User: The target is an IrrE N-terminal-like domain-containing protein from Erysipelotrichaceae.

Target sequence: MRIPNKVIINAVPYKVNVRCDLRMGPDYASEIFEADQEINIRDYSGKDTMKVSFLHECIHGMLYSLGYVKHDEKMIDGLAHQLYAFIKDNPEIFKGETKK

Starting nanobody, numbered sequentially: EVQLVESGGGLVEAGGSLRLSCVASGLLDSNSVLAWFRQVPGQEREFVSHIRWGSGSTYYADSVKGRFTISRDNAKNAMYLQMNELKPDDTAVYYCAAGDSYEYGGKLYSRIAFWGQGTQVTVSS

Predicted complex (target, then binder):
């Protein structure tokens, strides 16, 4: 799985930045600004951590698009870890179908 | 839905002080975060400070450390920004923002979903 520079969540495009300086400060691994359609991921050597953080913010974007005002952060972080593992363990699900 | 109303902006001479207030209408919990951002026309919103509602932990942008103090009043669902030693470069529209902050494995994750209307701060030289 690669972190893109844009992701589309329920037809809404979010800009995705990998940055050393997150807007909310140095202790954050990732952040999402739903109204601004911006996701920022901390640039550091933990590649799997960055990918889980990306999925974590994507889940927030999905819940926002569904109209949820409050998000359960503990559940979302757990889902981000499980989704990352699911993608890694099941690559065939995400391959494009071959024509014919 | 969380609604945010800022107040306390105005015109002040350099070296002066202002106190901004933000009152949240809606449910805040221990995972909530309230923040101040500011914006000069033609630029993106710049982070100023935030406070995590549950722990009371604060953080400041380098440009305001030692001059600005963020605080909260849980009973009033309010946060405040005390701005001292104001500089012309502090001139901006100041926005209250709200969302959630979560700590897991020694790392923080945040979302910012709600914004106030903004209050103008103008610092004359």
């Amino acid at each position: 799985m690669r972190i893109p520079n844009k992701v589309i969540i329920n037809a809404v495009p979010y800009k995705v930045n990998v940055r050393c300086d997150l807007r909310m400060g140095p202790d954050y691994a990732s952040e999402i600004f739903e109204a601004d359609q911006e996701i920022n991921i901390r640039d550091y050597s933990g590649k799997d951590t960055m990918k889980v953080s990306f999925l974590h913010e994507c889940i927030h974007g999905m819940l926002y698009s569904l109209g949820y005002v409050k998000h359960d952060e503990k559940m979302i972080d757990g889902l981000a870890h499980q989704l990352y593992a699911f993608i890694k363990d099941n690559p065939e699900i995400f391959k494009g179908e071959t024509k014919k | 839905e969380v609604q945010l109303v800022e107040s306390g902006g105005g015109l002040v001479e350099a070296g002066g002080s202002l106190r901004l207030s933000c009152v949240a209408s809606g449910l805040l919990d221990s995972n909530s975060v309230l923040a101040w951002f500011r914006q000069v026309p033609g630029q993106e919103r710049e982070f100023v400070s935030h406070i995590r509602w549950g722990s009371g932990s604060t953080y400041y942008a380098d440009s305001v450390k030692g001059r600005f103090t963020i605080s909260r009043d849980n009973a009033k669902n309010a946060m405040y920004l005390q701005m001292n030693e104001l500089k012309p470069d502090d001139t901006a529209v100041y926005y209250c923002a709200a969302g959630d902050s979560y700590e897991y494995g020694g790392k923080l994750y945040s979302r910012i979903a709600f914004w106030g209307q903004g209050t103008q701060v103008t610092v004359s030289s």

Reply: Every structure and outcome here comes from a prediction model, not from an assay.

User: What does S101N+Y102F+Y104F do in the nanobody's CDR3?

Reply: It is predicted to leave binding essentially unchanged. Asn101 keeps serine's hydrogen bond to target Tyr28. Phe102 extends its contacts from target Glu73 to His56, Lys74 and Asp77, while Phe104 drifts from Asp77. Binder Asp100 also loses its salt bridge to target Lys70, so gains and losses may cancel.

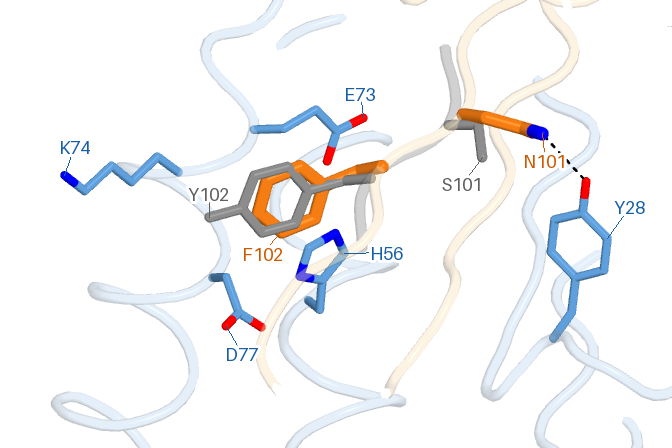
Y102F and S101N near target Tyr28, His56, Glu73, Lys74 and Asp77, with old side chains gray, new ones orange and target residues blue. The close-ups each come from a single predicted structure, whose polar contacts are dashed; a bond that most other predictions lack is treated as absent in the text.

User: And Y109F+R111G, further along CDR3?

Reply: This mutant is predicted to impair binding. Phe109 preserves tyrosine's contacts with target Ala29 and His56. Glycine, however, gives up Arg111's salt bridge to target Glu34, its contact with His60, and its hydrogen bonds to His71 and the Val69 backbone. That lost network is the likelier cause.

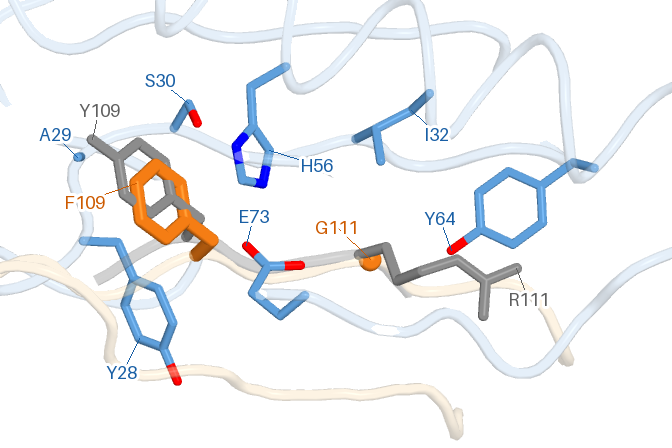
Y109F and R111G near target Ala29, Ile32, His56 and Tyr64.

User: What about S101D+F114L, also in CDR3?

Reply: No real change in binding is predicted. Asp101 still hydrogen-bonds to target Tyr28, as serine and asparagine do. Leu114 loses phenylalanine's contact with target Val69, which therefore looks dispensable.

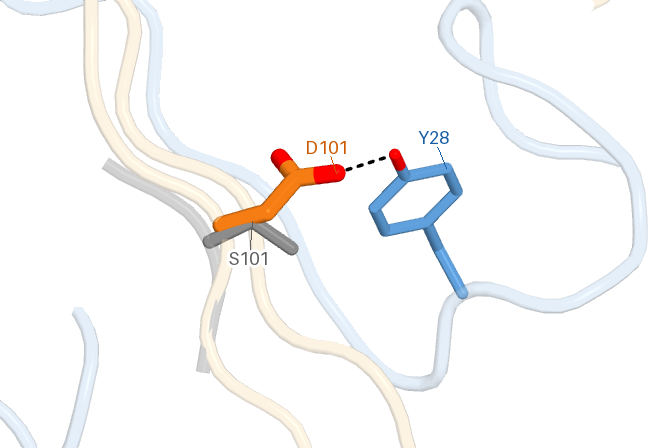
S101D beside target Tyr28.

User: How does Y109N+R111F fare?

Reply: Binding is predicted to be impaired. Asn109 trades contact with target Ala29 for a hydrogen bond to Ser30. Phe111 lies against target Ile32, His60, Tyr64 and His71, but a ring cannot supply arginine's charge or hydrogen bonds. Filling this site seems insufficient, though the substitution at 109 may contribute.

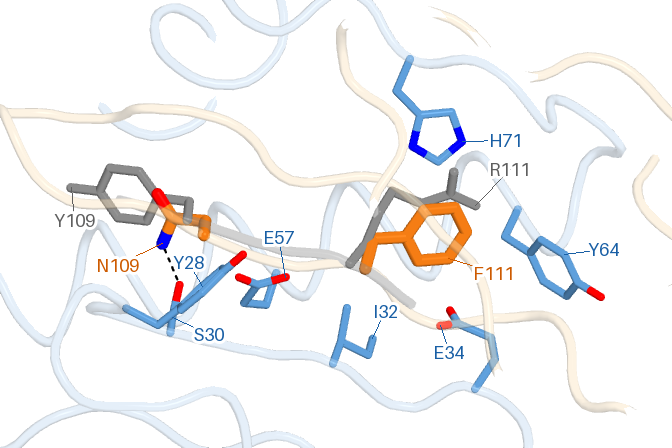
R111F and Y109N near target Ser30, Ile32, Glu34, Tyr64 and His71.

User: What happens with D100R+I112Y?

Reply: It is predicted to impair binding severely, and the complex cannot be modelled reliably. In the incumbent, Asp100 pairs with target Lys70, while CDR3's Ile112 nestles against target Met24 and Phe33 and makes backbone hydrogen bonds with Ile32 and Glu34. Arginine might repel the lysine, or tyrosine might crowd that hydrophobic spot.

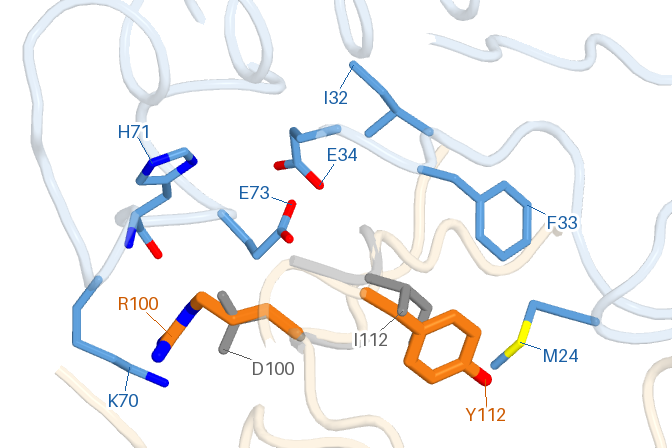
I112Y and D100R laid onto the incumbent's pose, near target Met24, Phe33, Glu34 and Lys70.

User: Next is L108S+S110V in CDR3.

Reply: This pair is predicted to improve binding and becomes the incumbent. Val110 retains serine's backbone hydrogen bonds to target Ser30 and Ile32 and its contact with Tyr28, and adds Met24 and Glu31. Ser108 lets go of target Asp27 but keeps its backbone bond to Ala29. Valine favors extended structure, which may suit this pairing with the target's strand, although neither substitution is isolated.

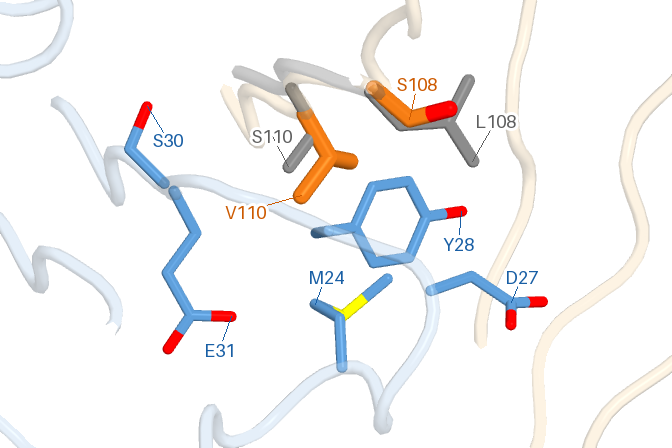
S110V and L108S near target Met24, Asp27, Tyr28, Ser30 and Glu31.

User: From there, what does S108L+V110G do?

Reply: Predicted binding stays about level. Gly110 keeps the backbone bonds but loses valine's side-chain contacts, while Leu108 touches target Asp27 again. Binder Asp100 and Ser101 recover polar contacts with target Lys70 and Tyr28, respectively, and may compensate. Valine is evidently not essential, and the contacts don't explain why glycine does so well.

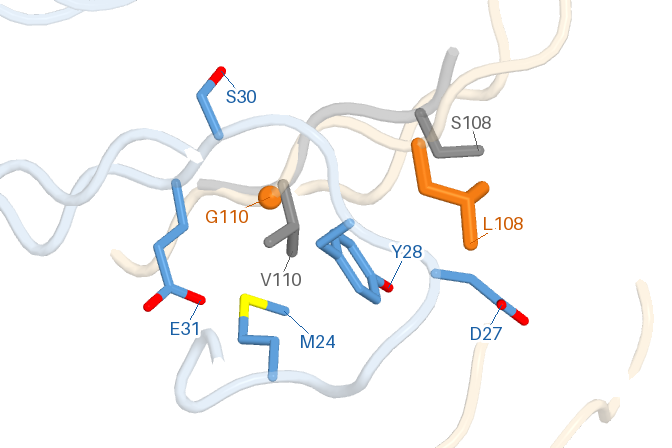
V110G and S108L near target Met24, Asp27, Tyr28, Ser30 and Glu31.

User: And K107R+F114Q in CDR3?

Reply: The prediction is for much the same binding. Arg107 keeps lysine's contacts with target Ala29 and Thr49 and adds a salt bridge to Asp77. Gln114 leaves target Val69, and binder Arg111 loses its hydrogen bond to target His71, possibly offsetting the gain.

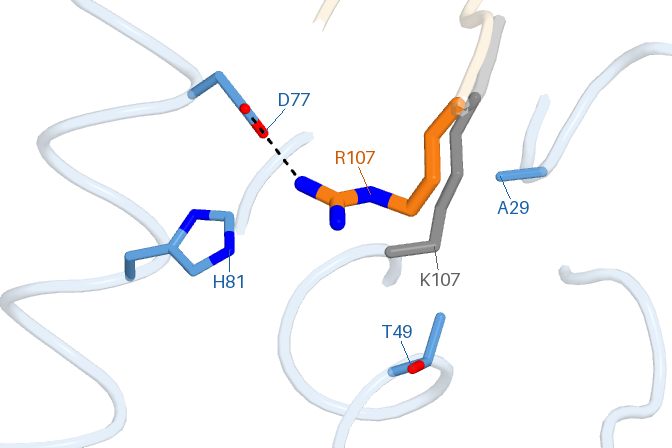
K107R near target Ala29, Thr49, Asp77 and His81.

User: What about K107S+A113P?

Reply: Neither a gain nor a loss in binding is predicted. The short Ser107 gives up most of lysine's contact with target Ala29 and Thr49, while CDR3's Pro113 settles against target Glu34 and Tyr64, which alanine only grazes. A positive charge at 107 appears optional.

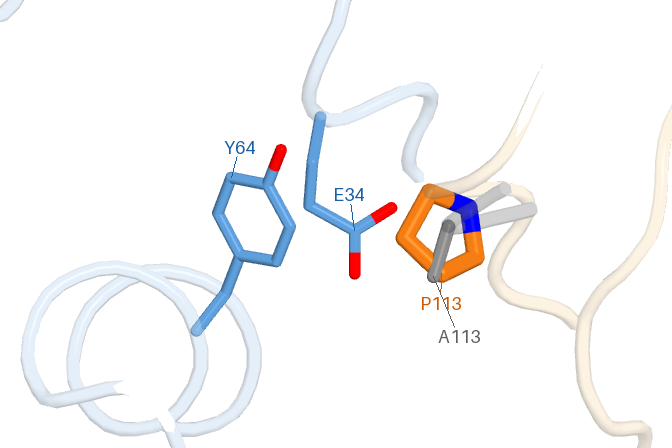
A113P beside target Glu34 and Tyr64.

User: How does Y104S+K107R+Y109F compare?

Reply: It is predicted to improve binding, so all three substitutions carry forward. Ser104 largely withdraws from target Asp77, Arg107 touches Ala29 but leaves Thr49, and Phe109 keeps tyrosine's contacts with Ala29, Ser53 and His56. These contacts don't explain the gain. Dropping the hydroxyl at 109 could make burial easier, but no substitution can be credited alone.

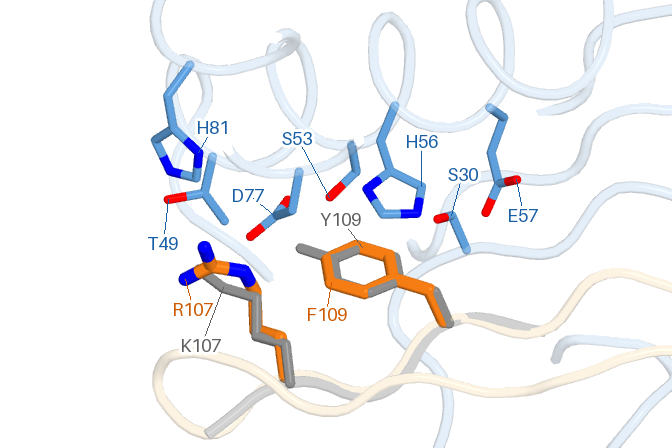
Y109F and K107R near target Thr49, Ser53, His56 and Asp77.

User: What is the outcome for D100W+R107P+R111N?

Reply: The combination is predicted to impair binding. Trp100 removes a negative charge near target Glu73 and spreads over Val69, Lys70, His71 and Glu73. Pro107 shifts from target Ala29 to Thr49. Asn111 hydrogen-bonds to target Glu34 but lacks the salt bridge and the bonds to Val69 and His71. Losing arginine at 111 is again a plausible cause.

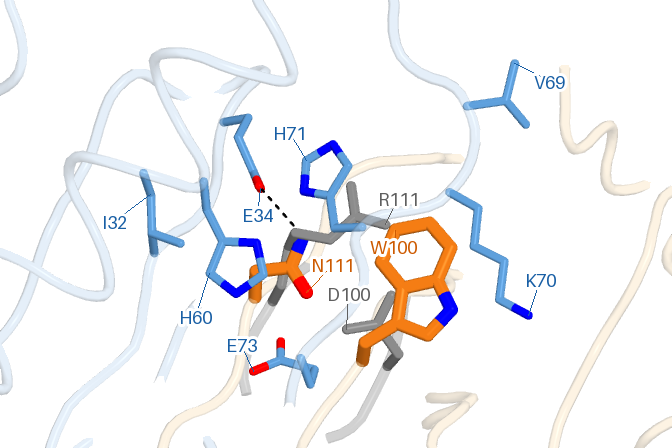
R111N and D100W near target Glu34, His60, Val69, Lys70, His71 and Glu73.

User: And D29S+S108L+V110S, which reaches into CDR1?

Reply: Here binding is predicted to be greatly impaired. Binder Ser29 cannot make aspartate's salt bridge to target Lys70. The other substitutions restore the starting residues, regaining target Asp27 and losing Glu31 while the strand pairing persists. The drop may combine the missing salt bridge with the reversal of an earlier gain.

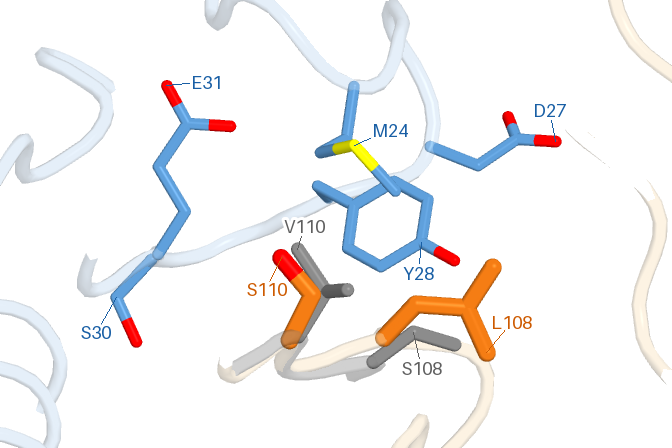
V110S and S108L near target Met24, Asp27, Tyr28, Ser30 and Glu31.

User: What does R107F+S108N+R111Q do?

Reply: This mutant is predicted to impair binding. Phe107 touches target Ala29 and Thr49, and Asn108 adds a hydrogen bond to the target's Asp27 backbone. Gln111 still lies against target Glu34 and His60, but without arginine's salt bridge or hydrogen bonds. Even a long polar residue seems a poor substitute there.

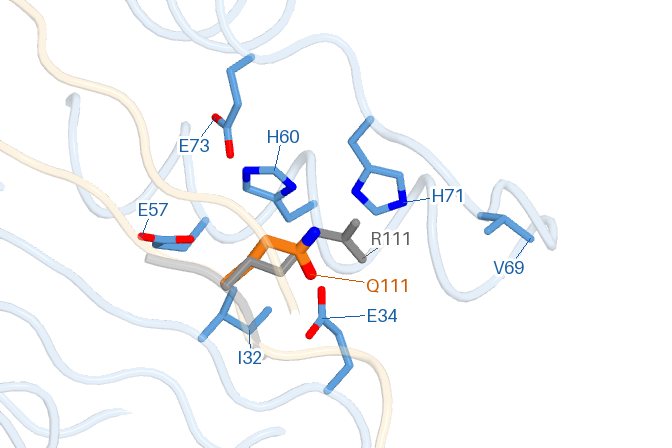
R111Q near target Ile32, Glu34, His60, Val69 and His71.

User: What about F109L+I112R?

Reply: It is predicted to impair binding sharply, with no trustworthy arrangement of the complex. Leucine replaces the ring against target Ala29, Ser53 and His56, and arginine brings a charge where isoleucine meets Met24 and Phe33. As with Tyr112, a misfit on that hydrophobic surface is a reasonable but unproven explanation.

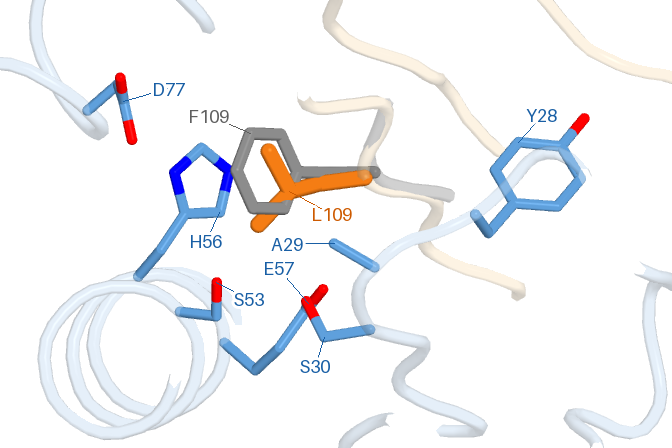
F109L near target Ala29, Ser53, His56 and Asp77.

User: How about Y59D+Y102S, spanning CDR2 and CDR3?

Reply: Binding is predicted to hold steady. Asp59 abandons tyrosine's contacts with target Met24, Gly25 and Pro26 and sits near the like-charged Asp27. Ser102 exchanges broader contact with target Glu73, Lys74 and Asp77 for a hydrogen bond to Glu73. Either both are tolerated or their effects cancel.

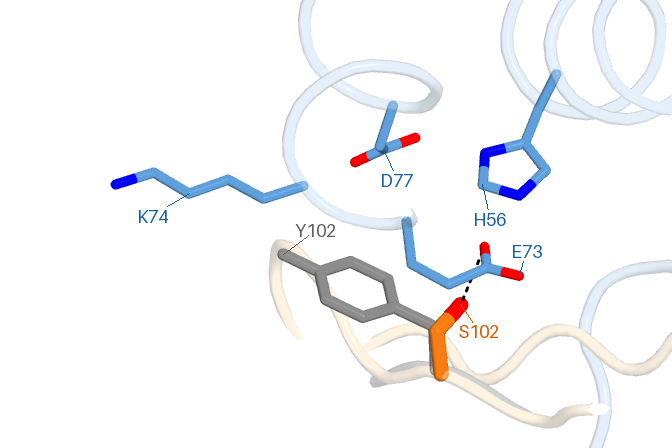
Y102S near target His56, Glu73, Lys74 and Asp77.

User: And Y102S+S108L?

Reply: Little difference in binding is predicted. Ser102 again hydrogen-bonds to target Glu73. Leu108 adds contact with target Asp27 and keeps serine's backbone bond to Ala29, which may matter more than side-chain size.

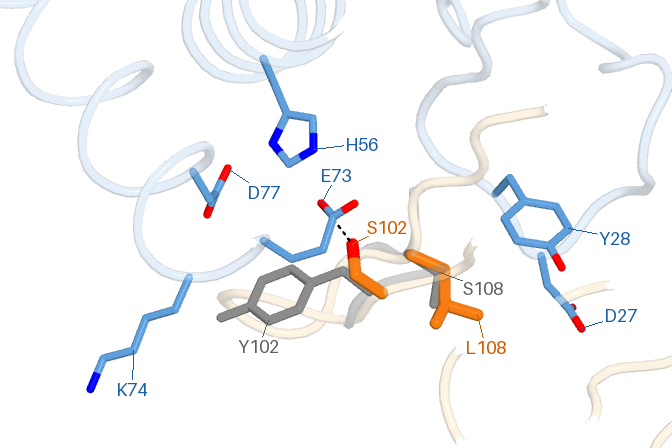
S108L and Y102S near target Asp27, Tyr28, Glu73, Lys74 and Asp77.

User: What happens with S101D+S108T?

Reply: Predicted binding is essentially unaffected. Asp101 hydrogen-bonds to target Tyr28, which the incumbent's serine only brushes, and Thr108 reproduces serine's contacts with Tyr28 and Ala29. An extra bond to that tyrosine apparently adds little.

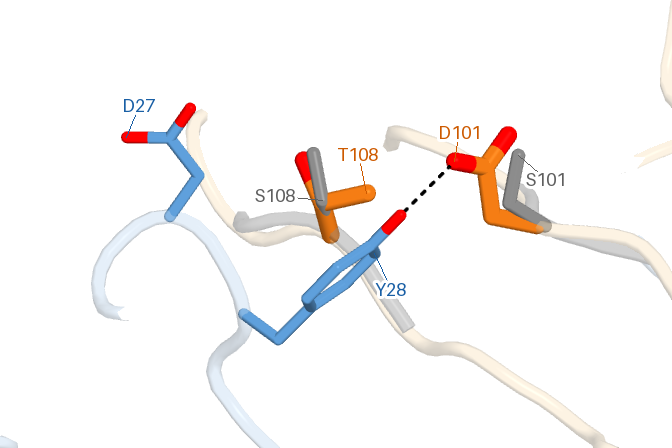
S108T and S101D near target Asp27 and Tyr28.

User: What does D100W+Y102S give?

Reply: It is predicted to improve binding and takes over as the incumbent. Trp100 rests against target Lys70, replacing an aspartate that by now has no salt bridge and lies near the like-charged Glu73. Ser102 hydrogen-bonds to that glutamate. Since Y102S brings no gain with other partners, relieved repulsion and tryptophan's packing are plausible causes, though the pair may act together. Unlike the earlier Trp100 mutant, this one retains Arg111.

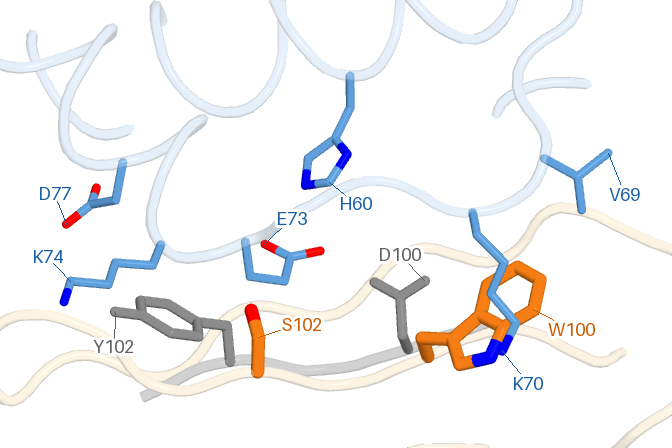
Y102S and D100W near target Val69, Lys70, Glu73, Lys74 and Asp77.

User: And S55D+E103Y, in CDR2 and CDR3?

Reply: No appreciable change in binding is predicted. Neither position makes lasting contact with the target before or after substitution, which probably explains the indifference. The incumbent stays.

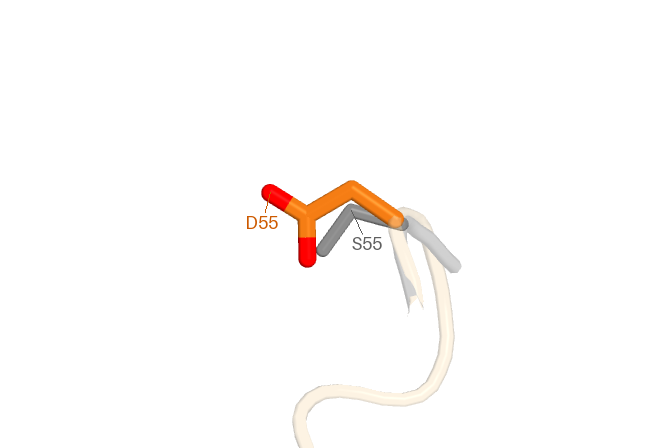
S55D, with no target residue close enough to be drawn.

User: Which design is best overall, and what does this target want from a binder?

Reply: The best carries D100W+Y102S+Y104S+K107R+L108S+Y109F+S110V. It is predicted to bind far better than the starting nanobody, with a confidently modelled interface.

Its sequence is: EVQLVESGGGLVEAGGSLRLSCVASGLLDSNSVLAWFRQVPGQEREFVSHIRWGSGSTYYADSVKGRFTISRDNAKNAMYLQMNELKPDDTAVYYCAAGWSSESGGRSFVRIAFWGQGTQVTVSS

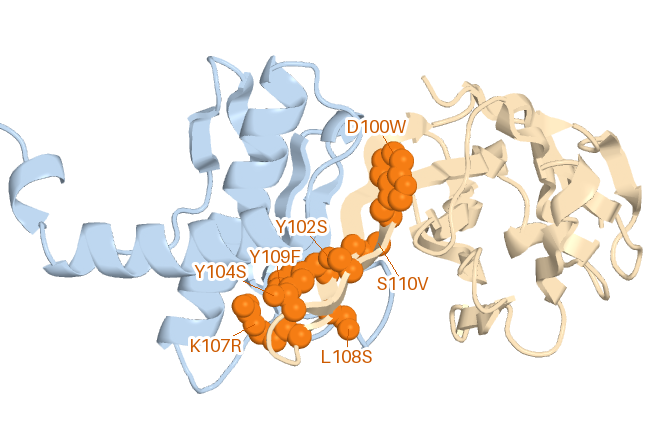
The whole final complex, with the target pale blue, the binder pale orange and side chains that differ from the start as orange spheres.

The predictions favor a CDR3 whose backbone at 108, 110 and 112 pairs with the target from Ala29 to Glu34. Arg111 is the best-supported side chain, bridging to target Glu34 and hydrogen-bonding to Val69 and His71. Ile112 suits target Met24 and Phe33, a surface also covered by the binder's framework Phe37. The best design has an aromatic Phe109 against target His56 and Val110 beside Met24 and Tyr28, though glycine can serve at 110.

Around the target's helical Glu73 and Asp77, the predictions favor small hydrogen-bonding serines at binder positions 102 and 104, together with Arg107, which bridges to Asp77 in the final model. Binder Trp100 and Asp29 engage target Lys70, by packing and by charge respectively. Binder positions 55, 101, 103, 108 and 114 look permissive.

The predictions argue against replacing Arg111, putting a large or charged residue at 112, or removing binder Asp29, and they hint that an acid at 100 sits poorly beside target Glu73. Because every mutant combines substitutions, these preferences remain inferences.